The target is a thioredoxin domain-containing protein from Obtectomera, shown as a sequence that may be just one of its domains: MCSALCHGLKSPARRLANLRVKNISTSIVHNETILVKNNDEFVNKVINNDKAVIVNFHAEWCEPCKILTPKLKELIEPHNNLDLAIVDVEENADLVHTFEVKAVPAVIAIRNGLVVDKFIGLVDTDMINNLIDRMSGKKKDDA

The starting design is an 82-residue helical minibinder: DEEEEEAIEKIIKAIERMLENGEDPEKLAEILRDFLKNQPKEVKELLLKRLQKLAKKAKNSKGTIILIALANFIQELIEKDQ

Structure prediction before any mutation:
């Protein structure tokens, strides 16, 4: 319910002002943490992303998530070819249902619009490091 | 095979119809499991590629998400057959 603040908007043009970013080609934009709020954001920022995206399903009531989510952000940050997306299961019922996320924490890796890996429930550090190595461009040995 | 291509087209059309009707993703996954449980790897791979194409042309974000999840489900079936 937004009953308290719905009538206070004074500056409708402010959203457009944010488009005047200085075009600094060498900006310090590492990988960005994507906060997914709905299906449209997931499609636009995760599925249609040129980079591989690590998707972390979490919830405020999930104690293991409080450790995993910050660790994912830390481990992904130095990889400029990876993004992290955070999906709150309380706000994204369609994603939870569709990906059959039956427990948190959960991690799904997506590249080129395809899910390439999925971990539901218990996710330890070795699994995360392995996933990041695979997604950051490390390749299997030749046959 | 021509028979395999026909079966894939029929299942693709069924998936499209179910998405337009707002069917539950779990129901879609069960239909795919039943269709694919005795199919060779090549059929699973063809269907996976077709679902990826459909996801790129989906009419809305919910449809895109469901089609991507179905493609992932098929990928899991392929890996279990190994």
């Amino acid at each position: 319910m937004c009953s308290a603040l719905c009538h206070g908007l004074k500056s409708p043009a402010r959203r457009l002002a944010n488009l005047r970013v200085k075009n600094i080609s060498t900006s310090i934009v590492h990988n960005e943490t994507i906060l997914v709020k709905n299906n449209d954001e997931f499609v636009n920022k995760v599925i249609n992303n040129d980079k591989a995206v690590i998707v972390n399903f979490h919830a405020e009531w999930c104690e293991p998530c409080k450790i995993l989510t910050p660790k994912l952000k830390e481990l992904i940050e130095p990889h400029n070819n990876l993004d992290l997306a955070i999906v709150d299961v309380e706000e994204n019922a369609d994603l939870v249902h569709t990906f059959e996320v039956k427990a948190v924490p959960a991690v799904i890796a997506i590249r080129n619009g395809l899910v390439v890996d999925k971990f539901i429930g218990l996710v330890d550090t070795d699994m995360i490091n392995n996933l990041i190595d695979r997604m950051s461009g490390k390749k299997k040995d030749d046959a | 095979d021509e028979e395999e291509e026909e079966a894939i087209e029929k299942i693709i059309k069924a998936i499209e119809r179910m998405l337009e009707n707002g069917e539950d993703p779990e129901k879609l996954a069960e239909i795919l499991r039943d269709f694919l449980k005795n199919q060779p790897k090549e059929v699973k791979e063809l269907l996976l590629k077709r679902l990826q194409k459909l996801a790129k042309k989906a009419k809305n974000s919910k449809g895109t998400i469901i089609l991507i999840a179905l493609a992932n489900f098929i990928q899991e079936l392929i890996e279990k057959d190994q």

The binder lays helix 4 across a largely nonpolar patch formed by target residues F42, V43, I47, L95, T98 and F99. On one side are the target's polar N39, D40 and D94, and on the other a loop at G113 leads into a strand. The start of binder helix 2 lies near target H97 and E100. All structures and binding outcomes here come from computation, not experiment. Each variant is built on, and compared with, the working design, the best one so far.

T64V alters a helix 4 threonine that rests against target V43. The mutation is predicted to be neutral. Valine keeps that contact and has nearly the same shape, so the hydroxyl probably contributes little.

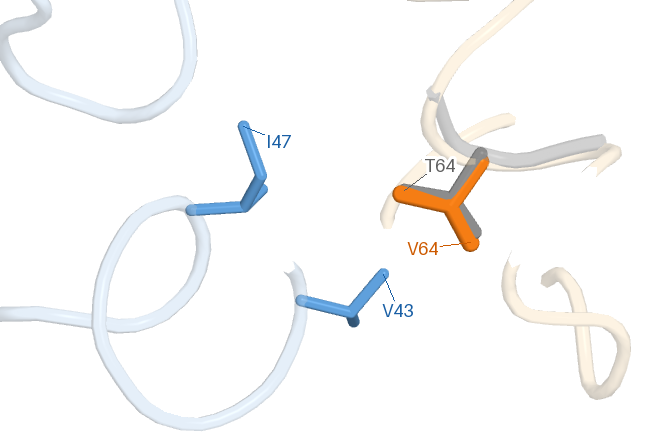
T64V near target V43 and I47, with the old side chain in gray, the new one in orange and target residues in blue. These views use one predicted model apiece and draw its polar contacts as dashes; some don't hold up in repeat predictions, and the text doesn't count them.

K62P/E76P changes both ends of helix 4, where K62 forms a salt bridge with target D94 and E76 has no stable contact. This variant ranks worse, and its placement on the target is uncertain. Proline lacks a backbone NH and may distort the helix, though neither mutation can be blamed individually.

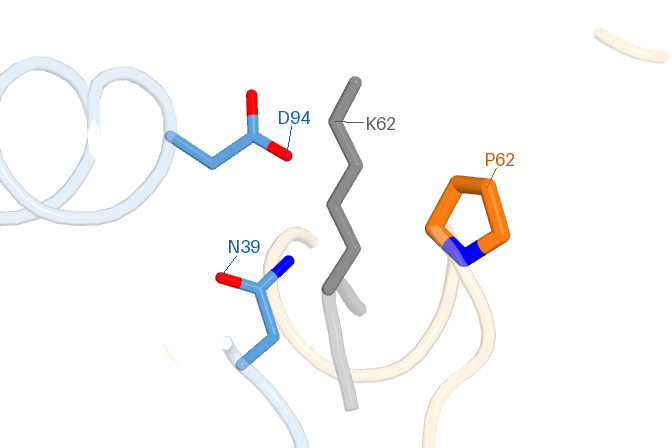
K62P with target N39 and D94.

Q75Y replaces a helix 4 glutamine that makes no consistent contact. It is predicted to be beneficial and becomes the working design. The tyrosine lies against target L114, and binder N72 gains a hydrogen bond to the backbone of target G113. The broad ring probably extends the interface onto the strand.

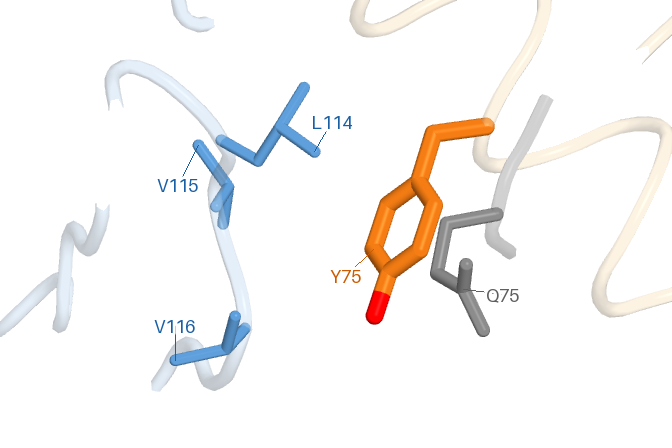
Q75Y with target L114, V115 and V116.

In K62R/I68A, the lysine being replaced now only grazes target N39 and D94, while the isoleucine, midway along helix 4, sits against target I47 and G113. Predicted binding is greatly reduced, and no reliable pose emerges. Alanine could leave a central cavity, but the arginine may also contribute.

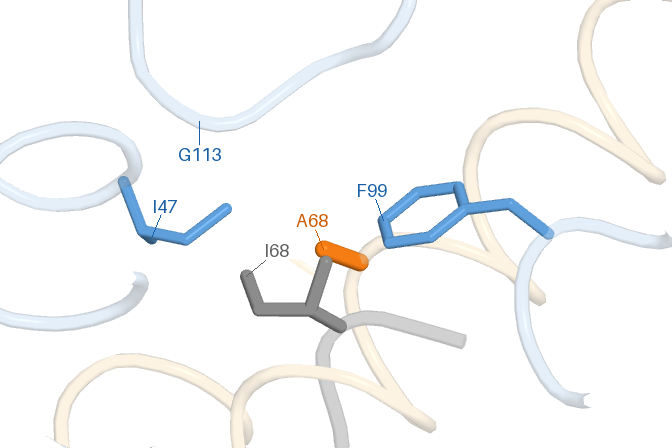
I68A with target I47, F99 and G113.

I68L exchanges the same isoleucine, with its I47 and G113 contacts, for an isomer. The variant ranks worse. Leucine keeps I47 but leaves G113, and the binder shifts, drawing its I65 off target L95. Since the volume is unchanged, the position of the branch probably matters.

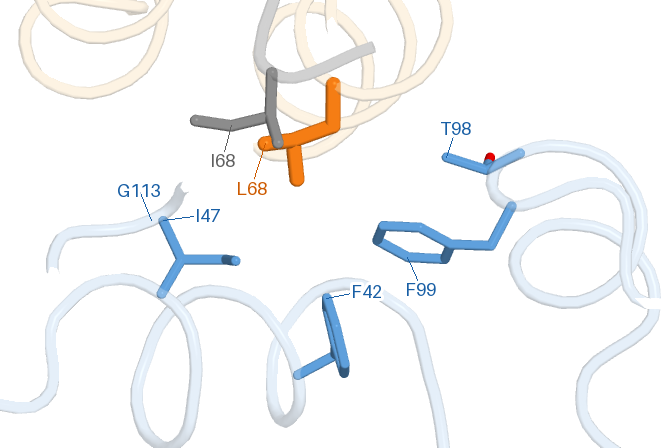
I68L with target F42, I47, T98, F99 and G113.

E26Q removes the charge from a helix 2 glutamate that brushes target H97. Predicted binding is essentially unchanged. Glutamine hydrogen-bonds to target H97 and E100, but binder Q52 loses target L114, and the N72 bond to G113 disappears. These gains and losses may cancel.

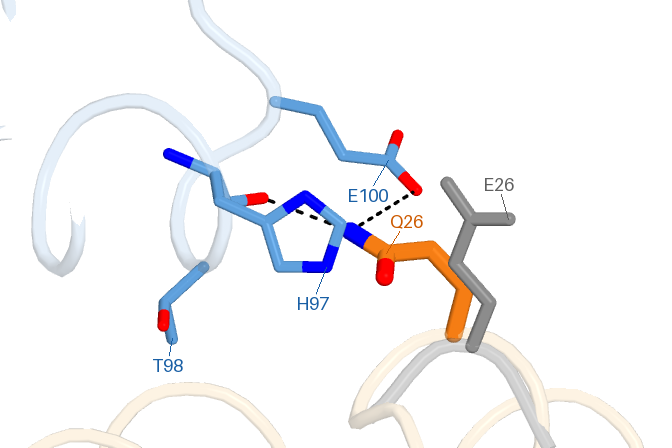
E26Q with target H97, T98 and E100, with the old binder superimposed on the new pose.

Q52S/I65H involves two helices. In helix 3, Q52 hydrogen-bonds to the backbone of target N112 and touches L114, while in helix 4, I65 nestles among target N39, V43, L95 and T98. The variant is predicted to bind far more weakly and has no dependable pose. Serine may be too short, histidine too polar for the patch, or both.

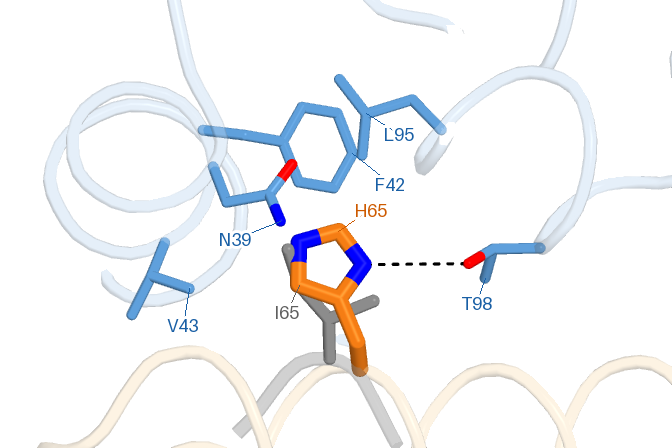
I65H with target N39, F42, V43, L95 and T98.

E26R/A69V changes the glutamate that brushes target H97 and a helix 4 alanine that just reaches target T98. It ranks far worse, and the binder cannot be placed with confidence. Valine might crowd T98 or arginine might disturb the edge of the site, but the two effects cannot be separated.

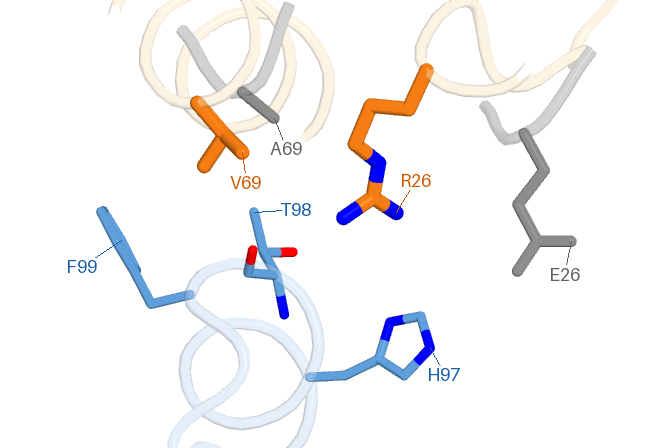
A69V and E26R with target H97, T98 and F99.

S61H replaces the serine at the start of helix 4, which touches target N39 and hydrogen-bonds to D40. The mutation is expected to reduce affinity sharply. No convincing pose remains, plausibly because the ring is too bulky for so close an approach.

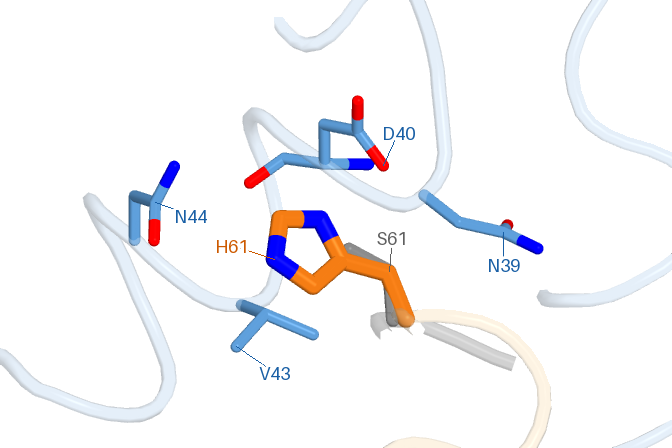
S61H with target N39, D40, V43 and N44.

I68T returns to the isoleucine against target I47 and G113. It is predicted to be deleterious. Threonine retains I47 but not G113, and the N72 bond to that glycine is lost. The branching resembles isoleucine's, but the hydroxyl is probably ill suited to these nonpolar surroundings.

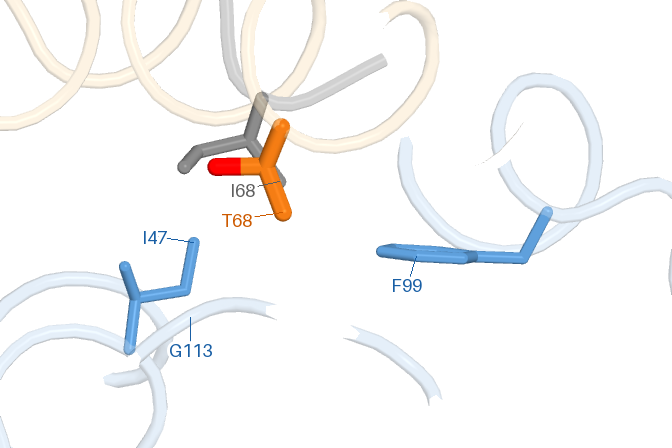
I68T with target I47, F99 and G113.

I65L alters the isoleucine among target N39, V43, L95 and T98. This variant ranks far better and is adopted as the working design. Leucine gives up T98 and keeps the rest, while binder I68 gains target F99 and binder Y75 gains target V116. Leucine may seat the whole helix more comfortably, so the swap that fared poorly at 68 suits 65.

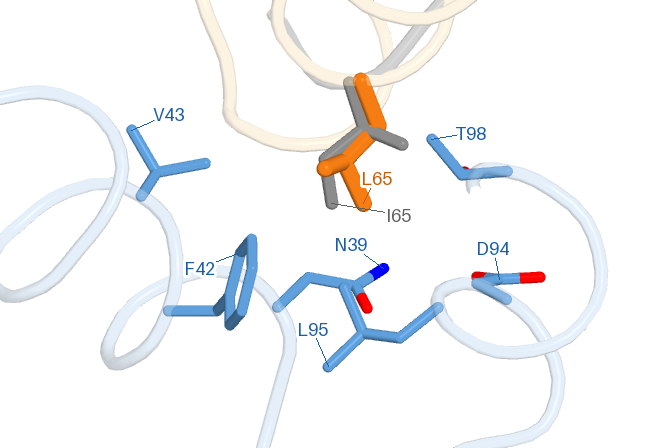
I65L with target N39, F42, V43, D94, L95 and T98.

S61T adds a methyl group to the serine that bonds to target D40 and now touches both N39 and V43. The change is predicted to be neutral. Threonine loses V43 but preserves the D40 hydrogen bond, suggesting that either small hydroxyl side chain will serve.

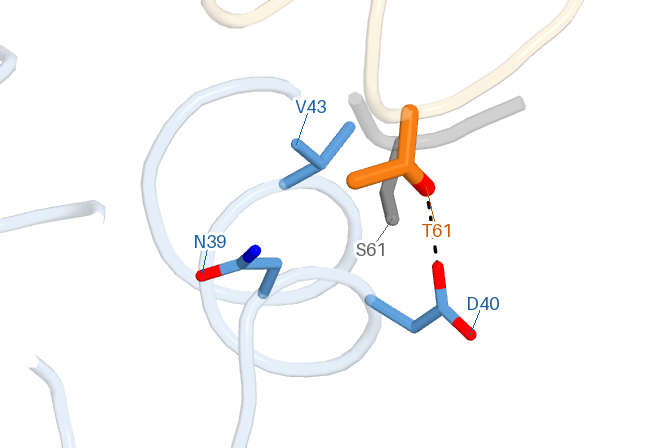
S61T with target N39, D40 and V43.

Q52N shortens the glutamine that bonds to the target's N112 backbone and lies against L114. Predicted binding is much reduced. Asparagine hardly reaches either residue, binder Y75 loses L114, and the N72 bond to G113 breaks. The amide is unchanged, so reach is the likely issue, as it may have been with serine.

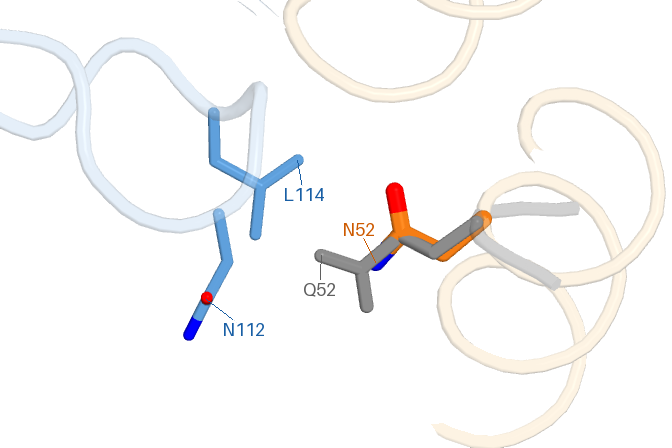
Q52N with target N112 and L114.

E9R/A55M changes residues in helices 1 and 3, neither in regular contact with the target. The pair is expected to enhance affinity, and both mutations enter the working design. R9 makes no stable contact, whereas M55 covers target G113. Binder I68 trades G113 for T98, and N72 trades its G113 bond for contact with F99. Methionine may fill the space over the glycine, but neither mutation is tested alone.

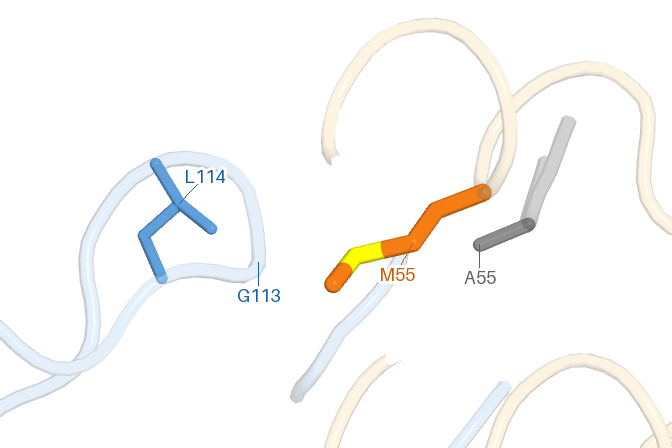
A55M with target G113 and L114.

I68V trims the isoleucine that now touches target I47, T98 and F99. The variant is predicted to bind more tightly and is carried forward. Valine keeps those contacts, and binder L65 gains target F42 and V43. It retains the branch next to the backbone that leucine lacks, without threonine's polarity, and its smaller size may let the helix settle closer now that L65 and M55 are present.

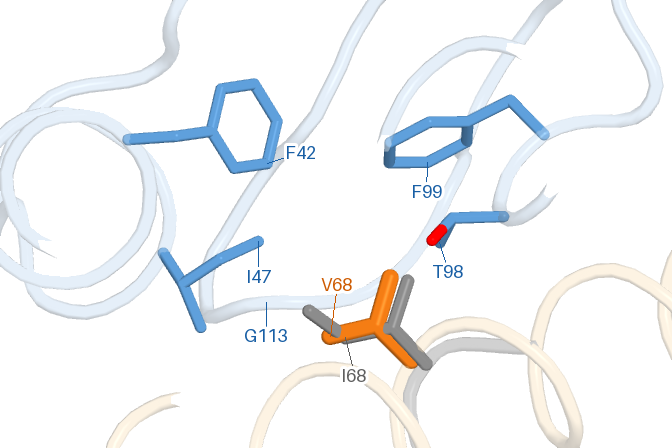
I68V with target F42, I47, T98, F99 and G113.

I74V shortens a helix 4 residue with no lasting target contact. It ranks worse. Valine makes none either, yet M55 leaves target G113, and V68 and A69 leave T98, although N72 regains its G113 bond. The cause may be indirect, perhaps altered packing within the binder.

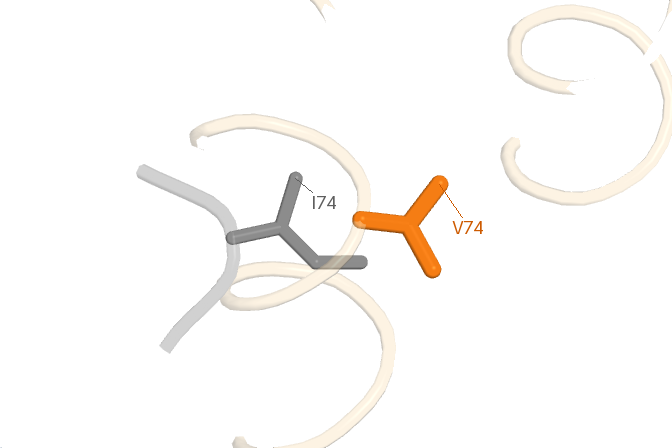
I74V, with no target residue near enough to draw.

S61P/A69Q replaces the serine bonded to target D40 and the alanine now resting on T98. Predicted binding is reduced. Glutamine still touches T98, while proline meets N39 and D40 without a hydrogen bond. M55 also loses target G113, and L65 loses V43. Either mutation could be responsible.

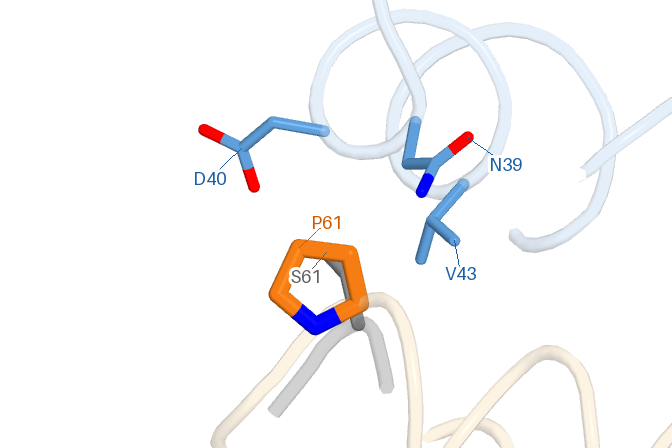
S61P from the double variant, with target N39, D40 and V43.

S61P alone changes that D40-bonded serine and leaves A69 in place. The variant ranks worse. The D40 bond and the same M55 and L65 contacts vanish again, so proline is enough to do harm, probably because it has no hydroxyl. The effect of A69Q remains unclear.

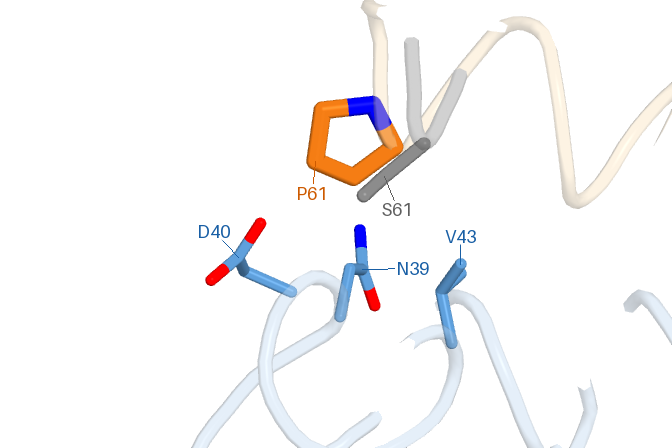
S61P alone, with target N39, D40 and V43.

The best design carries E9R/A55M/I65L/I68V/Q75Y, ranks far better than the start and has a confidently predicted interface: DEEEEEAIRKIIKAIERMLENGEDPEKLAEILRDFLKNQPKEVKELLLKRLQKLMKKAKNSKGTLILVALANFIYELIEKDQ

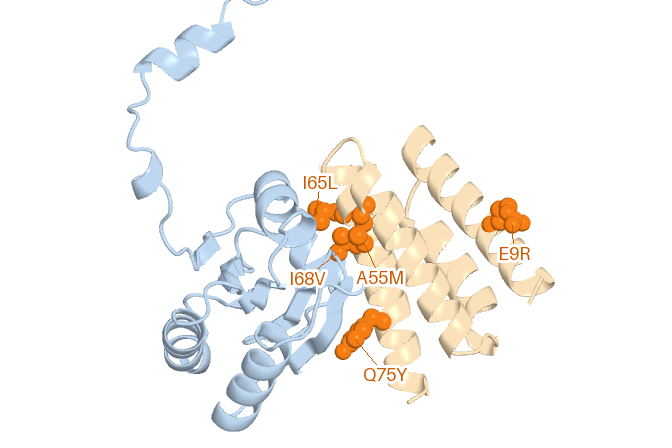
The final complex, with the target in pale blue, the binder in pale orange and the side chains that differ from the start as orange spheres.

For this target, the predictions favor a helix whose nonpolar side chains closely fit the central patch. Binder position 65 prefers leucine, against target N39, F42, V43 and L95, and position 68 prefers valine, against I47, T98 and F99. Position 61 needs a small hydroxyl side chain, serine or threonine, for target D40, while 64 accepts threonine or valine. Along the target's loop and strand, the favored binder residues are a glutamine at 52 long enough to reach the N112 backbone, a tyrosine at 75 against V115, V116 and K118, and probably a methionine at 55 over G113. Binder N72 and E76 add a hydrogen bond and a salt bridge to target K118, though neither is tested alone.

The predictions disfavor histidine or proline at 61, leucine or threonine at 68, shortening Q52 or I74, and the pair of prolines in helix 4. Extra hydrogen bonds, whether from position 26 or from N72 to target G113, do not by themselves ensure better predicted binding.